User: A tyrosine on a helix of the bacterial S23 ribosomal protein has a nanobody's CDR2 gathered around it. How do these two proteins fit together?

Target: MLYKKILVWGKSHQLTLEVYKLTKLFPKEELFGIVSQIRRASSSVPANIVEGNSRGTVKEYKQFLIQARGSLTETVYFLELSKDLGYIETNDFERLYNLATEVGKMLNSLII

Starting nanobody: EVQLVESGGGLVQPGGSLTLSCAASGSTSNIKFTAWYRQAPGKKRELVAGIMSGGRRWYMDSVKGRFTISRDNAKNSVYLQMNSLRAEDTAVYYCAAVLVESREDRRYYWGQGTLVTVSS

Folding the sequences together gives this model.
């Protein structure tokens, strides 16, 4: 349990850093569109995990993990959109998608 | 080349509804993403809702459950159904479409905007 809590945060933080790195190259037209949304969504994943870990009850903890899962889903949406629009290469998309999937499986295990 | 024309804006009371329409004309077959943006006075333009060519939709948090984006391919039109409108929804709403001809040839097209005012 403790190991999974540390790992899920670490993996979600890694996902966030990769999103920031890739979106630096996006067109300026997306600054207040896709870039803004995917950066907000991806960074909300580890932020909600940290908030959940600081709460005093199992119910509160899981509520924040559910919020993190929602933000992760939103991150995946914008990764898919970014691939379809040609902003990221297929190899980069697959790498981040796999990382997001791994985080999602860990969140689901901790929520159950 | 694509032209986008918005319609359906107007004055509405809080709690009311409006349907915005975005009609696309021209070479529309390569549109990969259509979206509604809005800009309130003195604020930055923000993405409100979007629909991918495959049909997947996205909504900003403040409009989830109130707004619905939809597409009619036969009419080359995208709609934004806005329900339970609030004063904070007051803005000029813009339709945007992104066409992808190739990895290096992406084009953003914008409509002229339609004003939505939510006021009692």
């Amino acid at each position: 349990m403790l190991y999974k809590k540390i790992l899920v945060w670490g993996k979600s933080h890694q996902l966030t850093l990769e999103v920031y790195k890739l979106t630096k190259l996006f067109p300026k037209e997306e600054l207040f569109g896709i870039v803004s949304q995917i950066r907000r969504a991806s960074s909300s994943v580890p932020a909600n995990i940290v908030e959940g870990n600081s709460r005093g009850t199992v119910k509160e903890y899981k509520q924040f993990l559910i919020q993190a899962r929602g933000s992760l889903t939103e991150t995946v949406y914008f990764l898919e959109l970014s691939k379809d629009l040609g902003y990221i290469e297929t190899n980069d998309f697959e790498r981040l998608y796999n990382l997001a999937t791994e985080v999602g499986k860990m969140l689901n295990s901790l929520i159950i | 080349e694509v032209q986008l024309v918005e319609s359906g804006g107007g004055l509405v009371q809080p709690g009311g509804s409006l349907t915005l329409s975005c009609a696309a004309s021209g070479s529309t077959s390569n549109i990969k993403f259509t979206a509604w943006y809005r800009q309130a006075p003195g604020k930055k333009r923000e993405l409100v809702a979007g629909i991918m060519s495959g049909g997947r939709r996205w909504y900003m948090d403040s409009v989830k459950g109130r707004f619905t984006i939809s597409r009619d391919n036969a009419k080359n039109s995208v709609y934004l159904q806005m329900n339970s409108l609030r004063a904070e929804d007051t803005a000029v709403y813009y339709c945007a479409a992104v066409l992808v001809e190739s990895r290096e040839d992406r084009r953003y097209y914008w409509g002229q905007g339609t004003l939505v005012t939510v006021s009692s």

Reply: Every structure and binding effect here is computed, not measured. Numbering is sequential along each chain, with no antibody scheme. That tyrosine, target Y77, meets binder M52, R56 and W58. With target F78, L81 and L85 it forms a hydrophobic patch, bordered by acidic residues such as E29, E30, E74 and E80. Each variant is compared with the parent, the best design so far.

User: Binder G50 in CDR2 grazes target Y77, and R103 in CDR3 forms a salt bridge with target E89. What do G50A and R103E together do to affinity?

Reply: They reduce predicted affinity sharply, and no reliable bound arrangement emerges. Glutamate may repel target E89, or alanine may crowd the interface, but the pair cannot be separated. The parent stays.

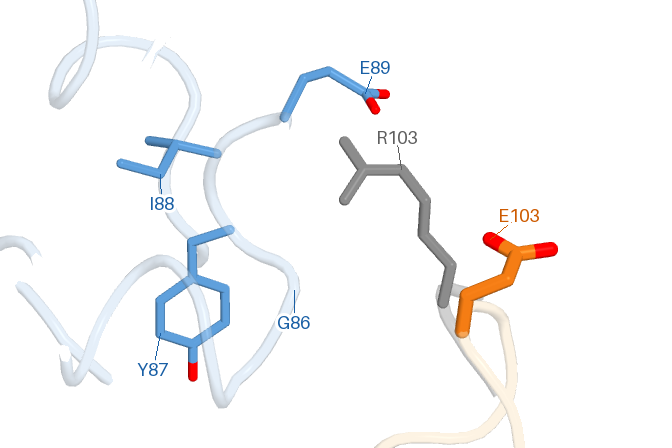
R103E laid onto the parent's pose near target G86, Y87, I88 and E89, with the old side chain gray, the new one orange and target residues blue. In every panel, a dashed line is a polar contact in that particular model; the discussion ignores those that don't recur across predictions.

User: Binder M52 in CDR2 rests against target Y77 and L81. What would you expect from M52I?

Reply: Expect weaker binding, so methionine stays. The variant's placement is uncertain. A flexible, unbranched chain may follow this helix surface better than branched isoleucine.

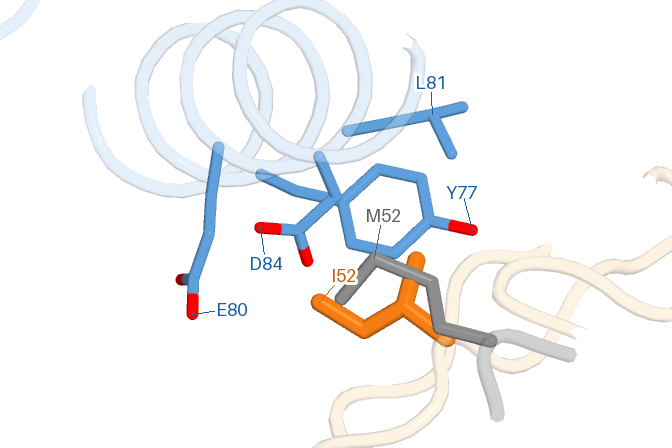
M52I beside target Y77, E80, L81 and D84.

User: Binder R57 in CDR2 brushes target Y77, while R106 in CDR3 hydrogen-bonds to the backbone of target L85 and G86 and leans on Y87. With only R57G and R106E changed, would binding stay the same?

Reply: No, it is predicted to fall steeply, and both are dropped. There is no dependable pose to inspect. Glutamate's side chain cannot donate arginine's hydrogen bonds, a plausible cost, though glycine may also contribute.

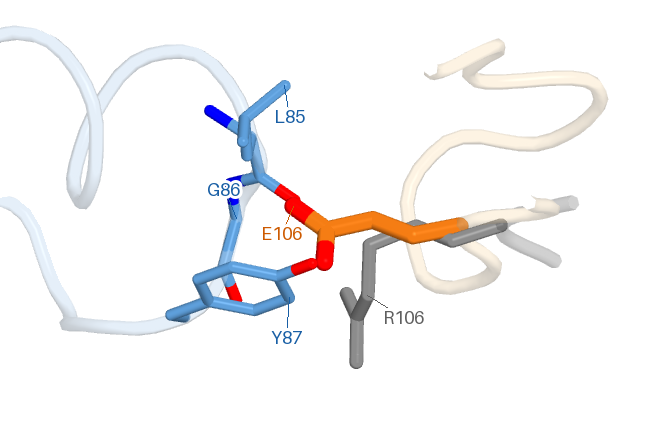
R106E overlaid on the parent's pose, with target L85, G86 and Y87.

User: Binder K32 in CDR1 lies at the fringe of target D84 and L85, as binder R57 does with target Y77. Do K32W and R57F reduce affinity?

Reply: Yes, predicted affinity drops greatly, so neither is kept. The binder finds no convincing position. These peripheral spots may lack room for large rings, but either substitution could be responsible.

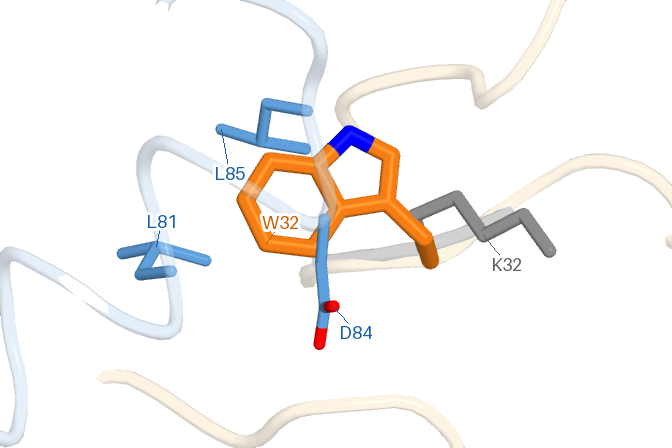
K32W placed on the parent's pose, with target L81, D84 and L85.

User: Binder R56 lies against target Y77 and pairs with E80, and V98 in CDR3 touches target L85. What do R56S and V98I do to affinity?

Reply: They reduce it in the prediction, and the parent stands. The new contacts are unresolved. Serine cannot keep the salt bridge and isoleucine may crowd target L85, so both are suspects.

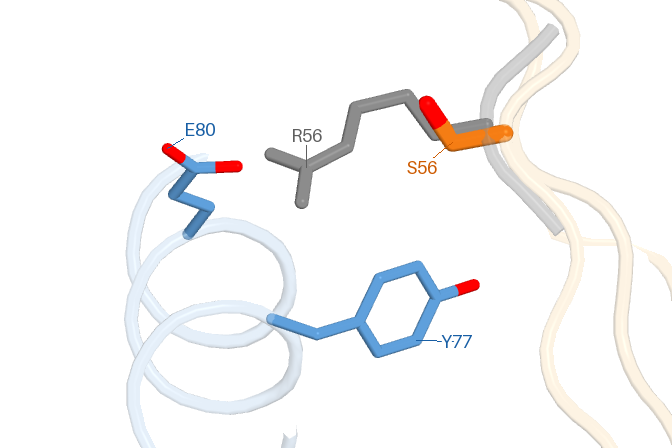
R56S with target Y77 and E80.

User: Binder Y108 in CDR3 sits against target E29 and E30, hydrogen-bonding to E30. What should I expect from Y108H?

Reply: Expect stronger binding, probably, and this variant becomes the parent. H108 keeps the contact with target E29 and the bond to E30, and adds a hydrogen bond to Y87. Elsewhere, binder K32 settles onto target L85, and binder R56 gains a backbone hydrogen bond with target Y77. The smaller ring, with its two nitrogens, may bridge the polar groups while letting the binder sit closer.

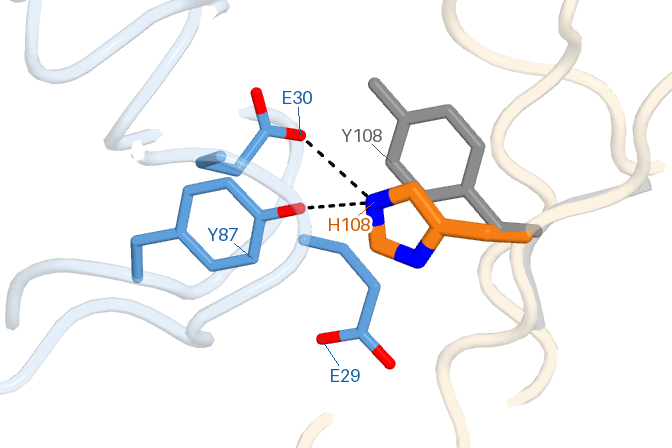
Y108H with target E29, E30 and Y87.

User: Binder F33 in CDR1 contacts target L81, and H108 links target E30 and Y87. If F33V and H108R were the only differences, would binding hold steady?

Reply: No, computed binding is far weaker, and neither carries forward. With no trustworthy pose, the cause is open: valine may fall short of target L81, or arginine may be too long for histidine's niche.

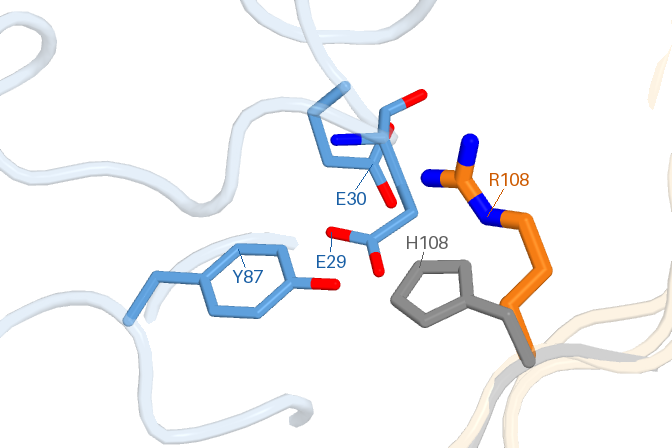
H108R superimposed on the parent's pose, with target E29, E30 and Y87.

User: Binder R57 only skims target Y77. Does R57W alone reduce affinity?

Reply: Yes, predicted affinity falls greatly, so arginine stays. Tryptophan also just skims Y77, but binder K32 loses its contact with target L85, and binder R56 its backbone bond with Y77. The bulky ring may shift how the binder sits.

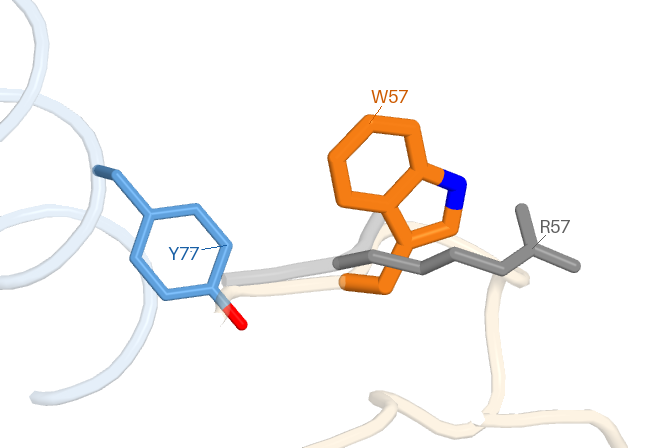
R57W next to target Y77.

User: Binder F33 rests on target L81. What does F33W do to affinity?

Reply: It raises predicted affinity, and W33 joins H108 in the parent. Tryptophan rests on the same leucine. No new partner explains the gain, though a broader ring may cover the hydrophobic surface more fully.

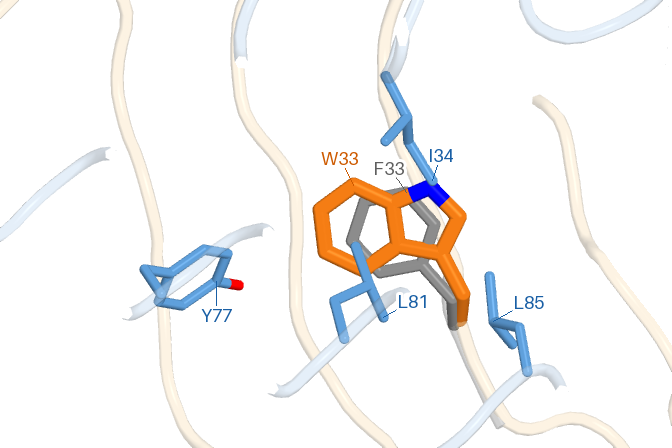
F33W among target I34, Y77, L81 and L85.

User: Binder L99 and E101 in CDR3 make no lasting contact with the target. What would you expect from L99R with E101R?

Reply: Expect stronger binding, and both enter the parent. Neither arginine finds a steady partner, so contacts do not explain it. Extra positive charge may suit the acidic site, or the loop's shape may change. Neither substitution can be credited alone.

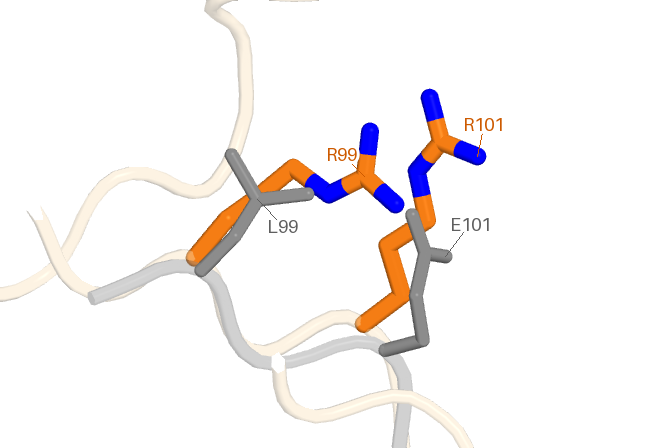
L99R and E101R, with no target residue near enough to draw.

User: Binder R106 now hydrogen-bonds to the backbone of target L85 and lies against Y87. With R106K as the only difference, would binding remain the same?

Reply: Yes, it is predicted to be about the same, and the parent keeps arginine. Lysine instead touches target G86 and bonds to its backbone. A long, positive hydrogen-bond donor seems to serve in either form.

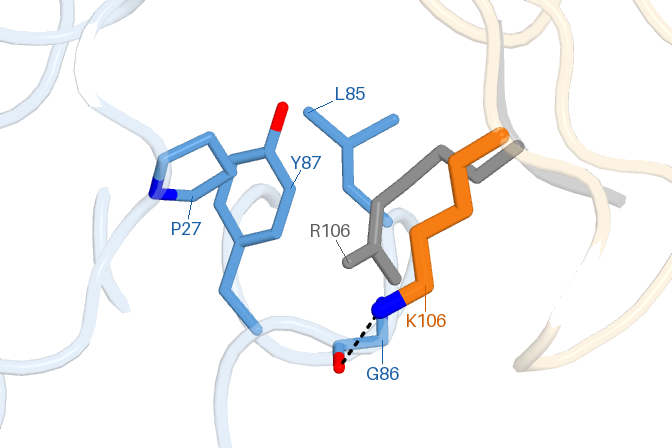
R106K with target P27, L85, G86 and Y87.

User: Does R106W, replacing that same link to target L85 and Y87, reduce affinity?

Reply: Yes, modelled affinity decreases sharply, and the variant is set aside. It has no well-defined pose. A rigid ring probably cannot reach the target backbone as slender arginine or lysine can.

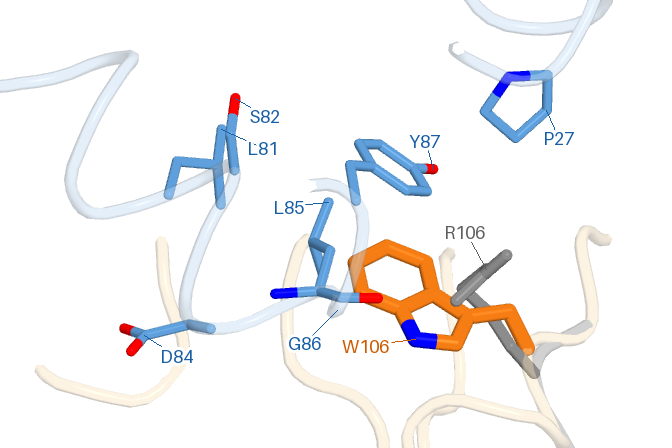
R106W laid onto the parent's pose, with target P27, L81, S82, D84, L85, G86 and Y87.

User: Take binder G50, close to target Y77 at the start, and R106, bonded to target L85. What do G50M and R106V do to affinity?

Reply: They greatly reduce predicted affinity, and neither is retained. The binding geometry is unclear. Valine's side chain offers no hydrogen bond, and methionine may not fit glycine's space, but their shares are unknown.

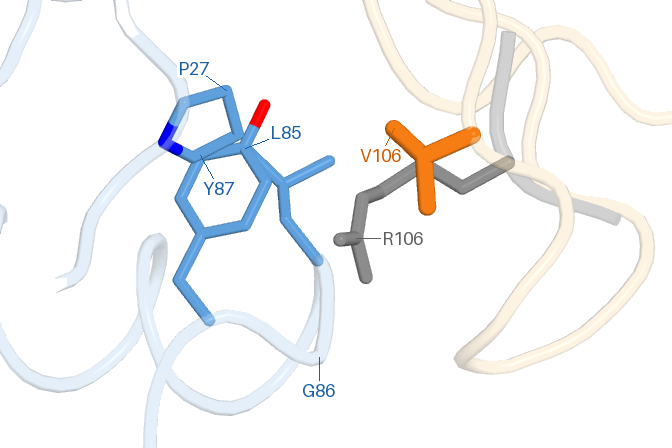
R106V with target P27, L85, G86 and Y87.

User: Binder R56 has its salt bridge to target E80 and backbone bond with Y77, while binder H108 bonds to target E30 and Y87. What would you expect from R56I plus H108K?

Reply: Expect weaker binding, likely, leaving the parent unchanged. I56 touches target Y77 but gives up those polar links. K108 still meets target E29 and forms a salt bridge with E30, but loses Y87. Binder W33 gains a hydrogen bond to target Y77, while binder K32 and Y37 part from target L85 and G33, respectively. The losses apparently outweigh the gains, whichever substitution matters more.

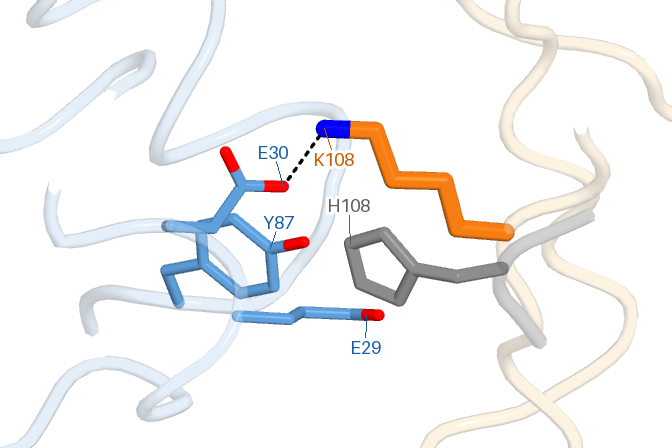
H108K with target E29, E30 and Y87.

User: Binder M52 still lies across target Y77 and L81. If M52I were the only change to this parent, would binding stay the same?

Reply: No, it is predicted to decrease greatly, so M52 remains. Isoleucine touches the same residues, and binder W33 gains a hydrogen bond to target Y77. However, binder L47 leaves target Q37, and binder R56 loses its backbone bond with Y77. Branching may disturb the fit beyond its immediate neighbours.

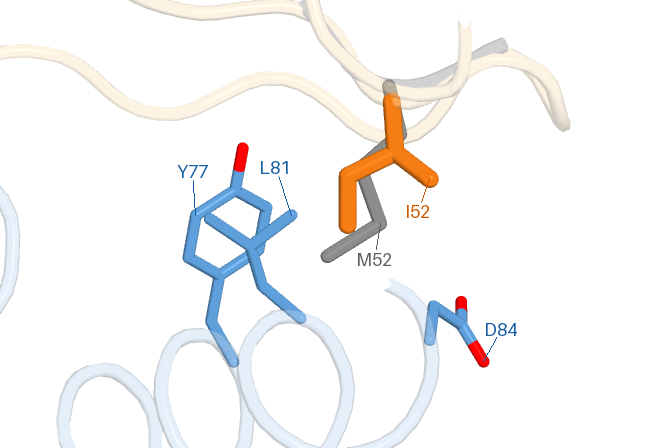
M52I with target Y77, L81 and D84.

User: Binder W33 now covers target L81 and L85. Does W33D reduce affinity?

Reply: Yes, computed affinity is far lower, and tryptophan stays. No reliable complex emerges. A short, charged aspartate is probably a poor partner for leucines, especially amid acidic residues.

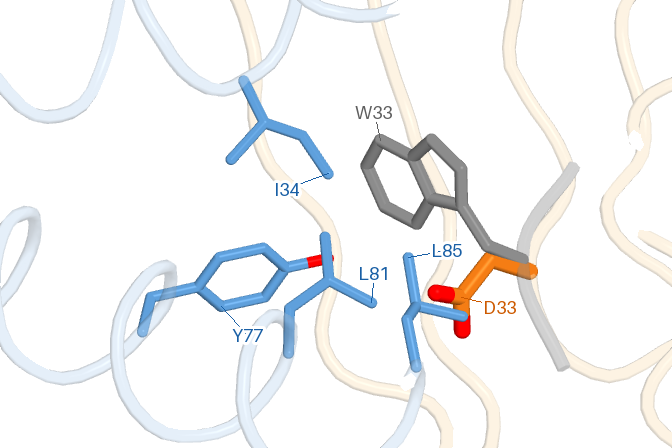
W33D overlaid on the parent's pose, with target I34, Y77, L81 and L85.

User: Binder R57 still makes only glancing contact with target Y77. What does R57T do to affinity?

Reply: It leaves predicted affinity about level, so the parent is retained. Threonine's contact is similarly faint. This suggests that arginine's charge is dispensable here and that tryptophan's difficulty is its bulk.

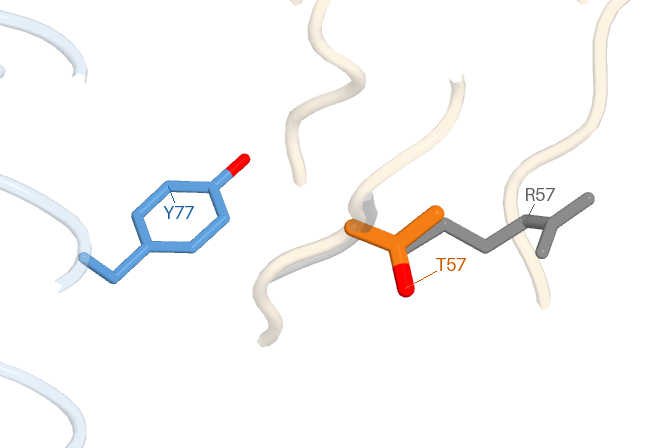
R57T next to target Y77.

User: Which design comes out best, and what does this target want?

Reply: The best carries F33W, L99R, E101R and Y108H. It is predicted to bind far better than the start, with a confidently modelled interface.

Its sequence: EVQLVESGGGLVQPGGSLTLSCAASGSTSNIKWTAWYRQAPGKKRELVAGIMSGGRRWYMDSVKGRFTISRDNAKNSVYLQMNSLRAEDTAVYYCAAVRVRSREDRRHYWGQGTLVTVSS

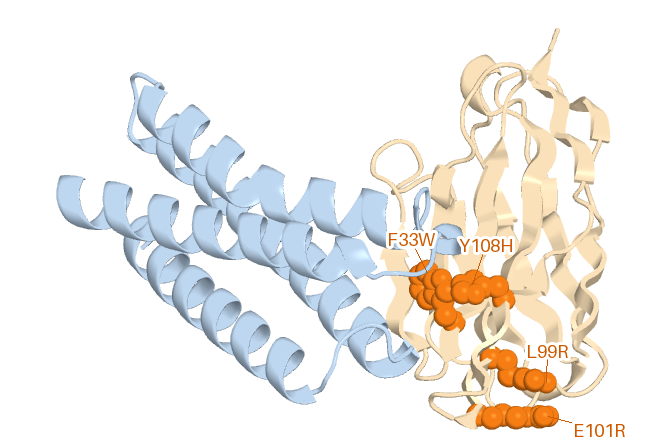
The whole final complex, with the target pale blue, the binder pale orange and side chains that differ from the start as orange spheres.

The predictions favor hydrophobic cover for target Y77, F78, L81 and L85: a large aromatic at binder position 33 and flexible methionine at 52. Binder W58, V98, V100 and framework L47 complete that cover, though none is varied alone.

At the rim, they favor binder histidine at 108, bridging target E30 and Y87, and arginine or lysine at 106, reaching the target backbone. Binder R56 opposite target E80, glycine at 50 and arginines at 99 and 101 also look preferable, but only on the evidence of paired substitutions.

In the binder, they argue against aspartate at 33, branched isoleucine at 52 and bulky tryptophan at 57 or 106.